The surface this antibody covers is a patch of short helices and connecting loops, crowded with arginines and lysines. It belongs to a helix-hairpin-helix DNA-binding motif class 1 domain-containing protein from Polyangiaceae.

Target sequence: MLDGGIADAEVPATAVLPDGRVVLNLASAEDLRRLPGIGPTKAAGILALRMKLKRFRKIEDLRRVKGIGRRSLERLRPLCVVDPP

Starting antibody Fv: VH: EVQLQESGPSLVKPSQTLSLTCSVTGDSVADGEWSWIRKFPGNKLEYMGYIDTDGLTGYHPSLKSRISITRDTSKNQHYLQLSSVTTEDTATYYCANDNEGYWGEGTLVTVSA VL: DIVLTQSPATLSVTPGDSVSLSCRASQSVSNLLHWYQQKSHESPRLLIKYISERDSGIPSRFSGSGSGTDFTLSINSVETEDFGMYFCQQDSPDTTTFGGGTKLEIK

Predicted starting complex, target first:
Amino acid sequence: MLDGGIADAEVPATAVLPDGRVVLNLASAEDLRRLPGIGPTKAAGILALRMKLKRFRKIEDLRRVKGIGRRSLERLRPLCVVDPP
Amino acid sequence: EVQLQESGPSLVKPSQTLSLTCSVTGDSVADGEWSWIRKFPGNKLEYMGYIDTDGLTGYHPSLKSRISITRDTSKNQHYLQLSSVTTEDTATYYCANDNEGYWGEGTLVTVSA
Amino acid sequence: DIVLTQSPATLSVTPGDSVSLSCRASQSVSNLLHWYQQKSHESPRLLIKYISERDSGIPSRFSGSGSGTDFTLSINSVETEDFGMYFCQQDSPDTTTFGGGTKLEIK
Repeated sequence: MLDGGIADAEVPATAVLPDGRVVLNLASAEDLRRLPGIGPTKAAGILALRMKLKRFRKIEDLRRVKGIGRRSLERLRPLCVVDPP
Repeated sequence: EVQLQESGPSLVKPSQTLSLTCSVTGDSVADGEWSWIRKFPGNKLEYMGYIDTDGLTGYHPSLKSRISITRDTSKNQHYLQLSSVTTEDTATYYCANDNEGYWGEGTLVTVSA
Repeated sequence: DIVLTQSPATLSVTPGDSVSLSCRASQSVSNLLHWYQQKSHESPRLLIKYISERDSGIPSRFSGSGSGTDFTLSINSVETEDFGMYFCQQDSPDTTTFGGGTKLEIK
């Protein structure tokens, strides 16, 4: 990491936990696109919903995003957390 | 404006397969969760099943052995097939989008000899 | 399996009355609880989504509340266009179910 400039100040803040799970309330569009089935359009929809709600309260809030249905949500559930642990 | 329209036979004989089409305009069947719901005489609603964005399906347990929900994204349609119908399957059938709560107008299907 | 029980089955009122319609779940449900209105010869229309959010174009006299197993649709000052059937719906990971409905009718 450190090339003289990888000190903590140079590491981008990311919403990806060490185990790979994405933190929904901190995630950028790029972070969200790590998730299976989440392309640019769905990532933008997730971010728009987060802004509307002020924050996600439960992972089930993602069902409000067009393109995220019941089966898609269950696939995402082990890959996300709402807030940092 | 999103519109859903059910089409198919209004009369089906016992033991036959009921086949209905949901035609969607103003939205894409490839995105979201699309479902079939029926309303029995006496106003009881039953959620029959769905097809998800990924093409995966889920069905009401009482129907699992005889229901199929499919889609054709190029025609922007999704379909219900319900095999081995009896008079107890007489109902108004609706297609719907579960994410936004849009419903079609419904089509009455009567199962009678 | 989550059973939604709506009460009363029929509610007879005069326009201008304020009413509350009950939906009780057999077990705790998430915030994915919705209310639909169905007038005679029309398709169901989404009124309230996610317990308390009015859908676009729904008059402010409609409101929803509740949590856990006990949910309420309230109509302040019923208007003549409000008569019809009202259904609650829950959407859980395993199942989607509807309540039996409440018929709101003119007294």

Binder residues are marked HC (heavy chain) or LC (light chain) and numbered sequentially along each chain; unmarked residues are the target's. Each mutant is built on the best design so far, called the reference, and compared with it. All structures and outcomes here are computed predictions, not laboratory measurements.

## LC E53D and P93N

Which binds more strongly, the starting design or a mutant with LC E53D and P93N? The mutant is predicted to be far stronger, and becomes the reference.

In CDR-L2, the shorter LC Asp53 keeps the salt bridge to Arg64. In CDR-L3, LC Pro93 only brushes the target, whereas LC Asn93 hydrogen-bonds to Arg70 through its backbone, perhaps because removing proline frees the loop. Elsewhere, HC Asp52 gains a salt bridge to Arg71 and HC Glu33 loses one to Arg63. Neither edit can be credited alone.

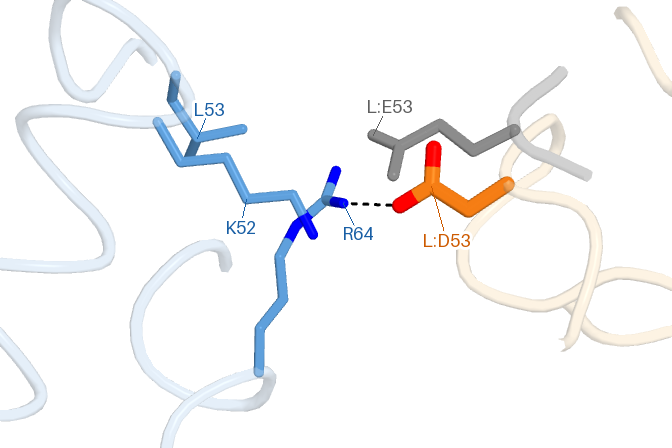
LC E53D near Lys52, Leu53 and Arg64, with the old side chain gray, the new one orange and target residues blue. The close-ups each come from a single predicted structure, whose polar contacts are dashed; the text follows the consensus of the predictions, so the two can differ.

## HC E33Q and LC D53Y

What do HC E33Q and LC D53Y do to binding? The predicted effect is strongly negative.

The edits remove two acids that form salt bridges: HC Glu33 in CDR-H1 with Arg70, and LC Asp53 with Arg64. Lost charge pairing is a plausible cause, but the mutant cannot be placed reliably on the target, so its contacts are unknown.

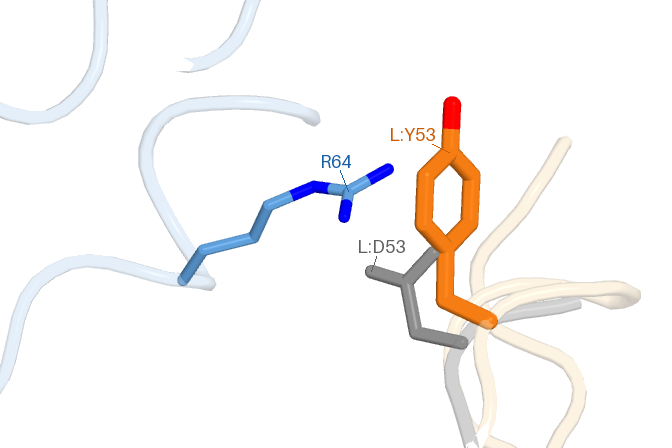
LC D53Y beside Arg64, with the mutant laid onto the reference's pose.

## HC D52E and L56G, LC S52D

Is the combination of HC D52E, HC L56G and LC S52D affinity-enhancing, affinity-reducing or neutral? It is modelled as enhancing, and all three edits carry forward.

In CDR-H2, HC Asp52's salt bridge to Arg71 gives way to hydrogen bonds from HC Glu52 to the backbone of Gly69, Arg71 and Ser72. The longer acid may better reach the start of this helix, where exposed backbone amides welcome negative charge. HC Gly56 gives up leucine's packing against Arg71, and LC position 52 makes no lasting contact either way. The edits' separate effects are unknown.

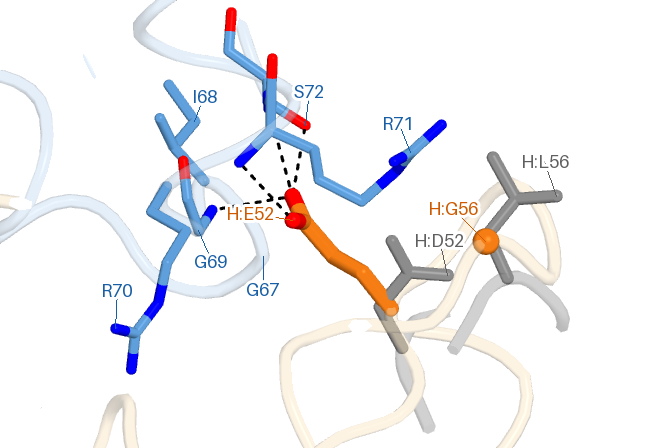
HC D52E and L56G beside the target stretch from Gly67 to Ser72.

## HC D54W

Would you expect HC D54W to loosen the binder's hold? Yes, the predicted hold loosens.

HC Asp54 in CDR-H2 forms salt bridges with both Arg71 and Arg75. Tryptophan rests against Arg75, but that apparently cannot replace two charge pairs. Nearby, HC Glu52 also loses its contacts with Gly69.

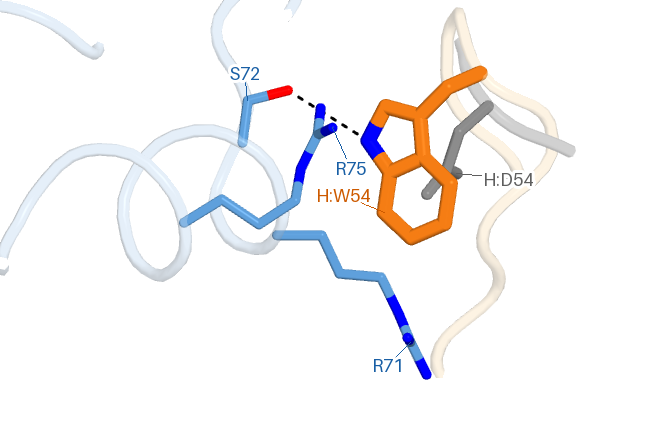
HC D54W with Arg71, Ser72 and Arg75.

## HC D98E

How does HC D98E rank against the reference? The mutant is computed to bind more strongly, and takes over as the reference.

HC Asp98 in CDR-H3 pairs with Arg70, while the glutamate has no stable target contact. Any benefit may be indirect: HC Glu33 regains its salt bridge to Arg63 and HC Glu100 settles against Lys66, although HC Asn99 loses a hydrogen bond to Ile68.

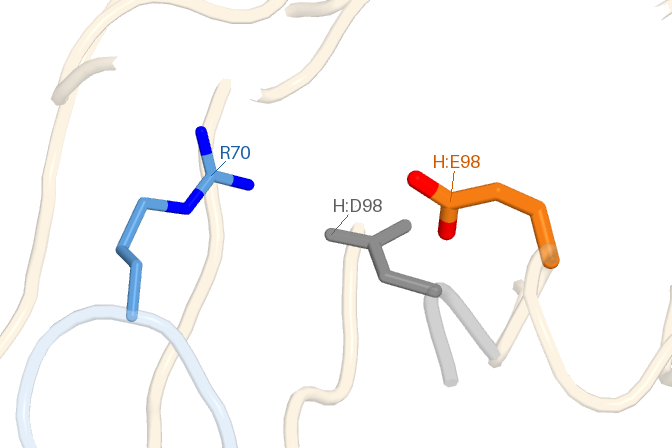
HC D98E with Arg70.

## HC G56K, LC N31A and D91Y

What is the effect of HC G56K with LC N31A and D91Y? Sharply negative, according to the prediction.

HC Lys56 puts a positive charge beside Arg71. LC Ala31 in CDR-L1 drops asparagine's hydrogen bond to Asp61. In CDR-L3, LC Tyr91 merely lies against Arg63, where aspartate makes a salt bridge and a backbone hydrogen bond. Any of these could contribute.

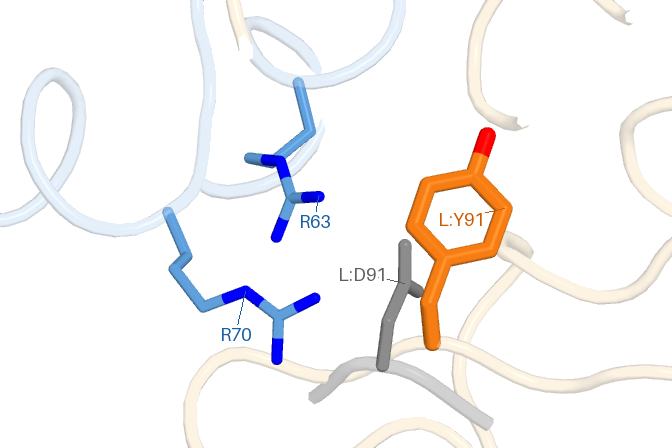
LC D91Y with Arg63 and Arg70.

## HC Y50Q

Does HC Y50Q enhance affinity, reduce it or leave it alone? It reduces the predicted affinity.

HC Tyr50 in CDR-H2 lies against Arg70 and Arg71, while glutamine only grazes Arg70. The broad ring probably gives these long side chains a surface to rest on. Salt bridges from HC Asp31 to Lys42 and from HC Glu33 to Arg63 also disappear.

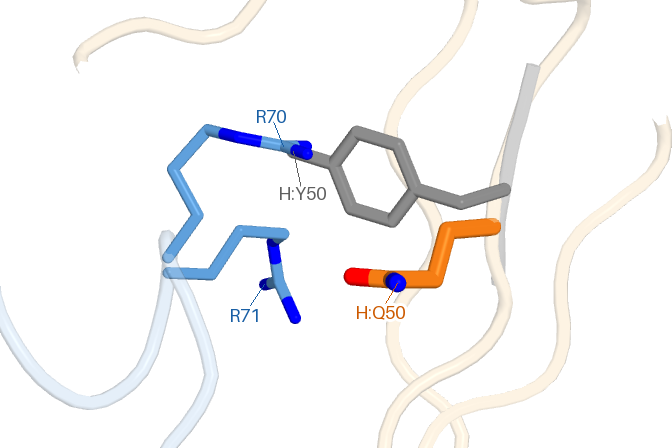
HC Y50Q with Arg70 and Arg71.

## HC D31E and Y50W, LC D91W

Should HC D31E, HC Y50W and LC D91W weaken the grip? Yes, the modelled grip is far weaker.

HC Glu31 in CDR-H1 preserves the salt bridge to Lys42, and HC Trp50 still lies against Arg70 and Arg71. LC Trp91, however, loses aspartate's bonds to Arg63 and hardly meets the target. That makes it the likeliest cause, though it is not tested alone.

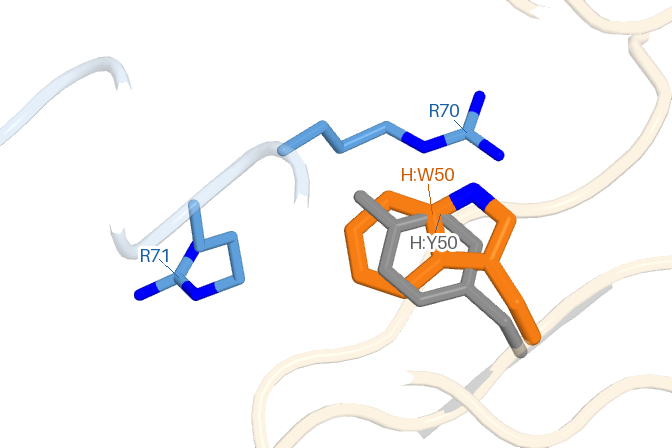
HC Y50W with Arg70 and Arg71.

## HC D31S, Y50D and G56V

Which is stronger, the reference or a mutant with HC D31S, Y50D and G56V? The reference is predicted to bind more strongly.

HC Ser31 loses the salt bridge to Lys42, and HC Val56, like glycine, scarcely reaches Arg71. HC Asp50 trades ring packing for salt bridges to Arg70 and Arg71, but HC Glu33 loses its own to Arg63 and Arg70. The new acid may displace existing charge pairs.

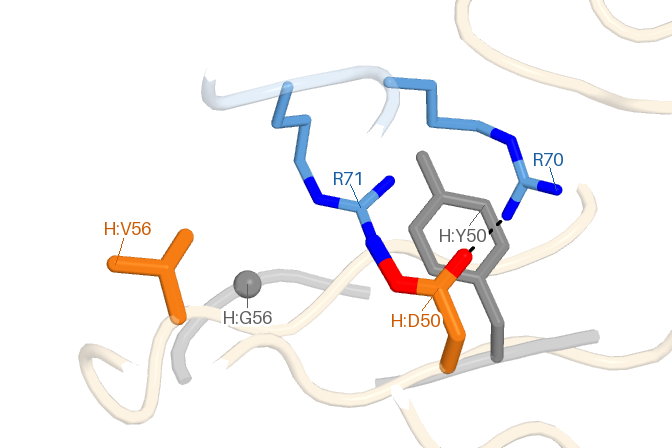
HC Y50D and G56V with Arg70 and Arg71.

## LC D94N

What is the predicted effect of LC D94N? Neutral, so the reference stays.

Both aspartate and asparagine at this CDR-L3 position only skim Arg70, which suggests that the charge matters little here.

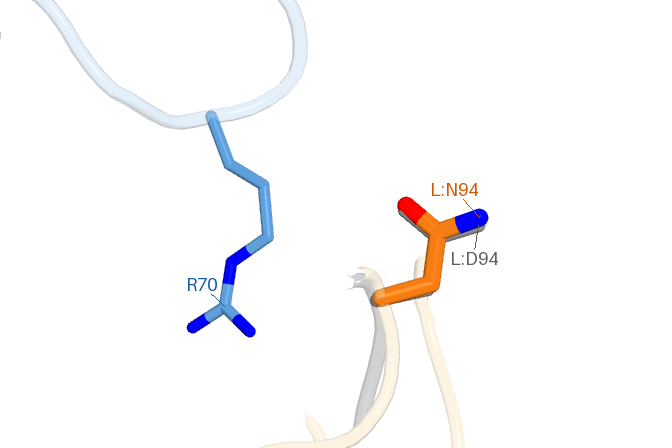
LC D94N with Arg70.

## LC L32S

How would you classify LC L32S: enhancing, reducing or neutral? It enhances the computed affinity, and the edit is kept.

LC Leu32 in CDR-L1 sits against Glu60 and Arg63, whereas serine makes no persistent contact. LC Asn31 switches its hydrogen bond from Asp61 to Lys58, and LC Tyr50 and LC Asp91 lose hydrogen bonds to Arg63. These contacts do not readily explain the gain.

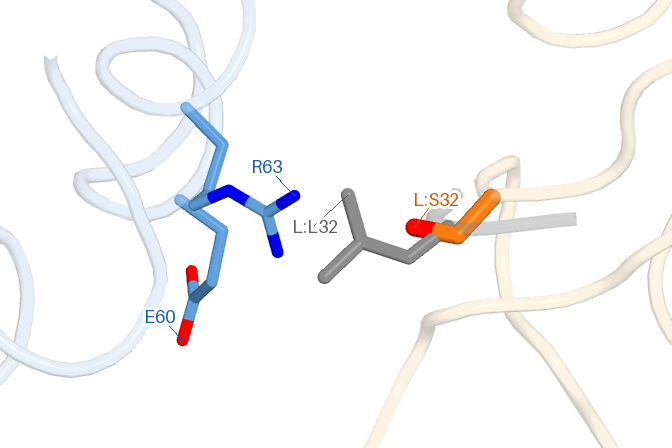
LC L32S with Glu60 and Arg63.

## HC E33Q and LC D53W

Would HC E33Q with LC D53W loosen the hold? Yes, it is predicted to loosen greatly.

In the reference, HC Glu33 now pairs with Arg63 and Arg70, and LC Asp53 with Lys52 and Arg64. Neutral replacements cannot form those salt bridges. No trustworthy binding arrangement emerges for the mutant, so this explanation remains an inference.

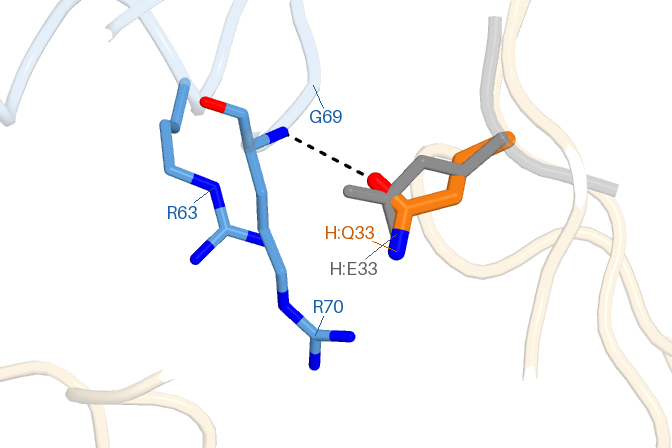
HC E33Q with Arg63, Gly69 and Arg70.

## LC Y50W

Which binds more tightly, LC Y50W or the reference? Neither; their predicted binding is about equal, and the reference stands.

LC Tyr50 in CDR-L2 rests against Arg64. The larger tryptophan reaches Arg63 too, but HC Glu33 loses its salt bridge to that residue, so gains and losses may cancel.

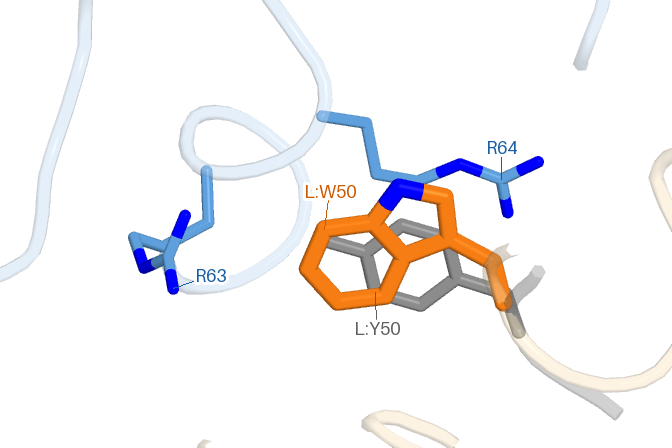
LC Y50W with Arg63 and Arg64.

## HC E33G

What effect does HC E33G have on binding? A large negative one, in the prediction.

Glycine gives up glutamate's salt bridges to Arg63 and Arg70, its packing against Gly69 and its hydrogen bond to the Arg70 backbone. HC Glu98 picks up Arg70, apparently without making good the loss. This single edit isolates the importance of HC Glu33.

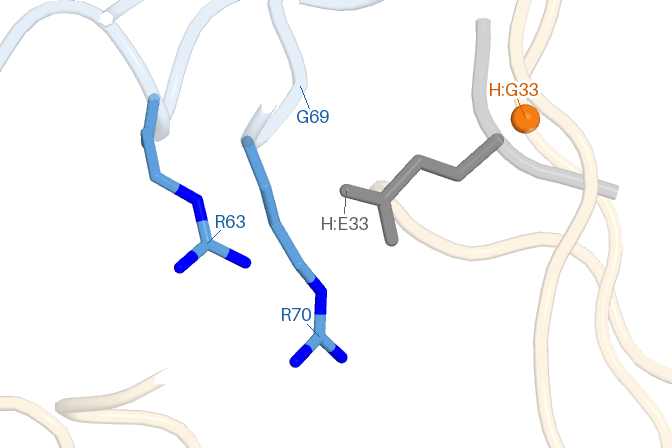
HC E33G with Arg63, Gly69 and Arg70.

## HC D27F, LC S30E and D53F

Does HC D27F with LC S30E and D53F raise affinity, lower it or neither? Predicted affinity falls steeply.

The phenylalanines remove the acids pairing HC position 27, in CDR-H1, with Lys66 and LC position 53 with Lys52 and Arg64. LC Ser30 in CDR-L1 hydrogen-bonds to Lys58, which glutamate could suit, but the mutant's placement is too uncertain to read new contacts.

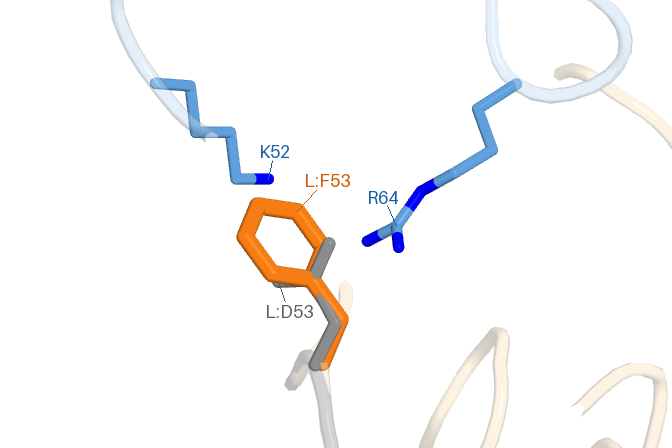
LC D53F beside Lys52 and Arg64, with the mutant laid onto the reference's pose.

## What the target wants

The best design is the reference established by LC L32S. It also carries HC D52E, L56G and D98E and LC S52D, E53D and P93N. It is predicted to bind far better than the start, with a confidently modelled interface.

Final sequence: VH: EVQLQESGPSLVKPSQTLSLTCSVTGDSVADGEWSWIRKFPGNKLEYMGYIETDGGTGYHPSLKSRISITRDTSKNQHYLQLSSVTTEDTATYYCANENEGYWGEGTLVTVSA VL: DIVLTQSPATLSVTPGDSVSLSCRASQSVSNSLHWYQQKSHESPRLLIKYIDDRDSGIPSRFSGSGSGTDFTLSINSVETEDFGMYFCQQDSNDTTTFGGGTKLEIK

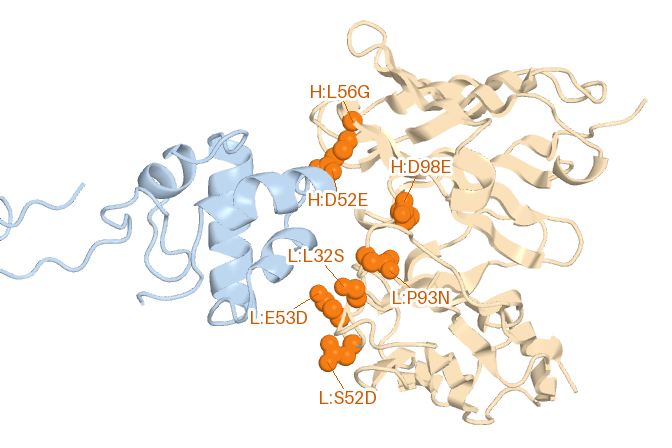
The final complex, with the target pale blue, the binder pale orange and side chains that differ from the start as orange spheres.

The predictions favor well-placed acids against this basic surface. Single edits support glutamate at HC 33, between Arg63 and Arg70, and aspartate at HC 54, facing Arg71 and Arg75. Combined edits point less directly to HC Glu52 at the backbone from Gly69 to Ser72, LC Asp91 at Arg63, and LC Asp53 at Lys52 and Arg64. HC Asp27 and HC Asp31 add salt bridges to Lys66 and Lys42.

They also favor tyrosine at HC 50 against Arg70 and Arg71, along with HC Glu98 and LC Ser32, which seem to help indirectly. They argue against trading salt-bridging acids for aromatics, and more tentatively against putting a lysine near Arg71 or an extra acid in place of the HC Tyr50 ring.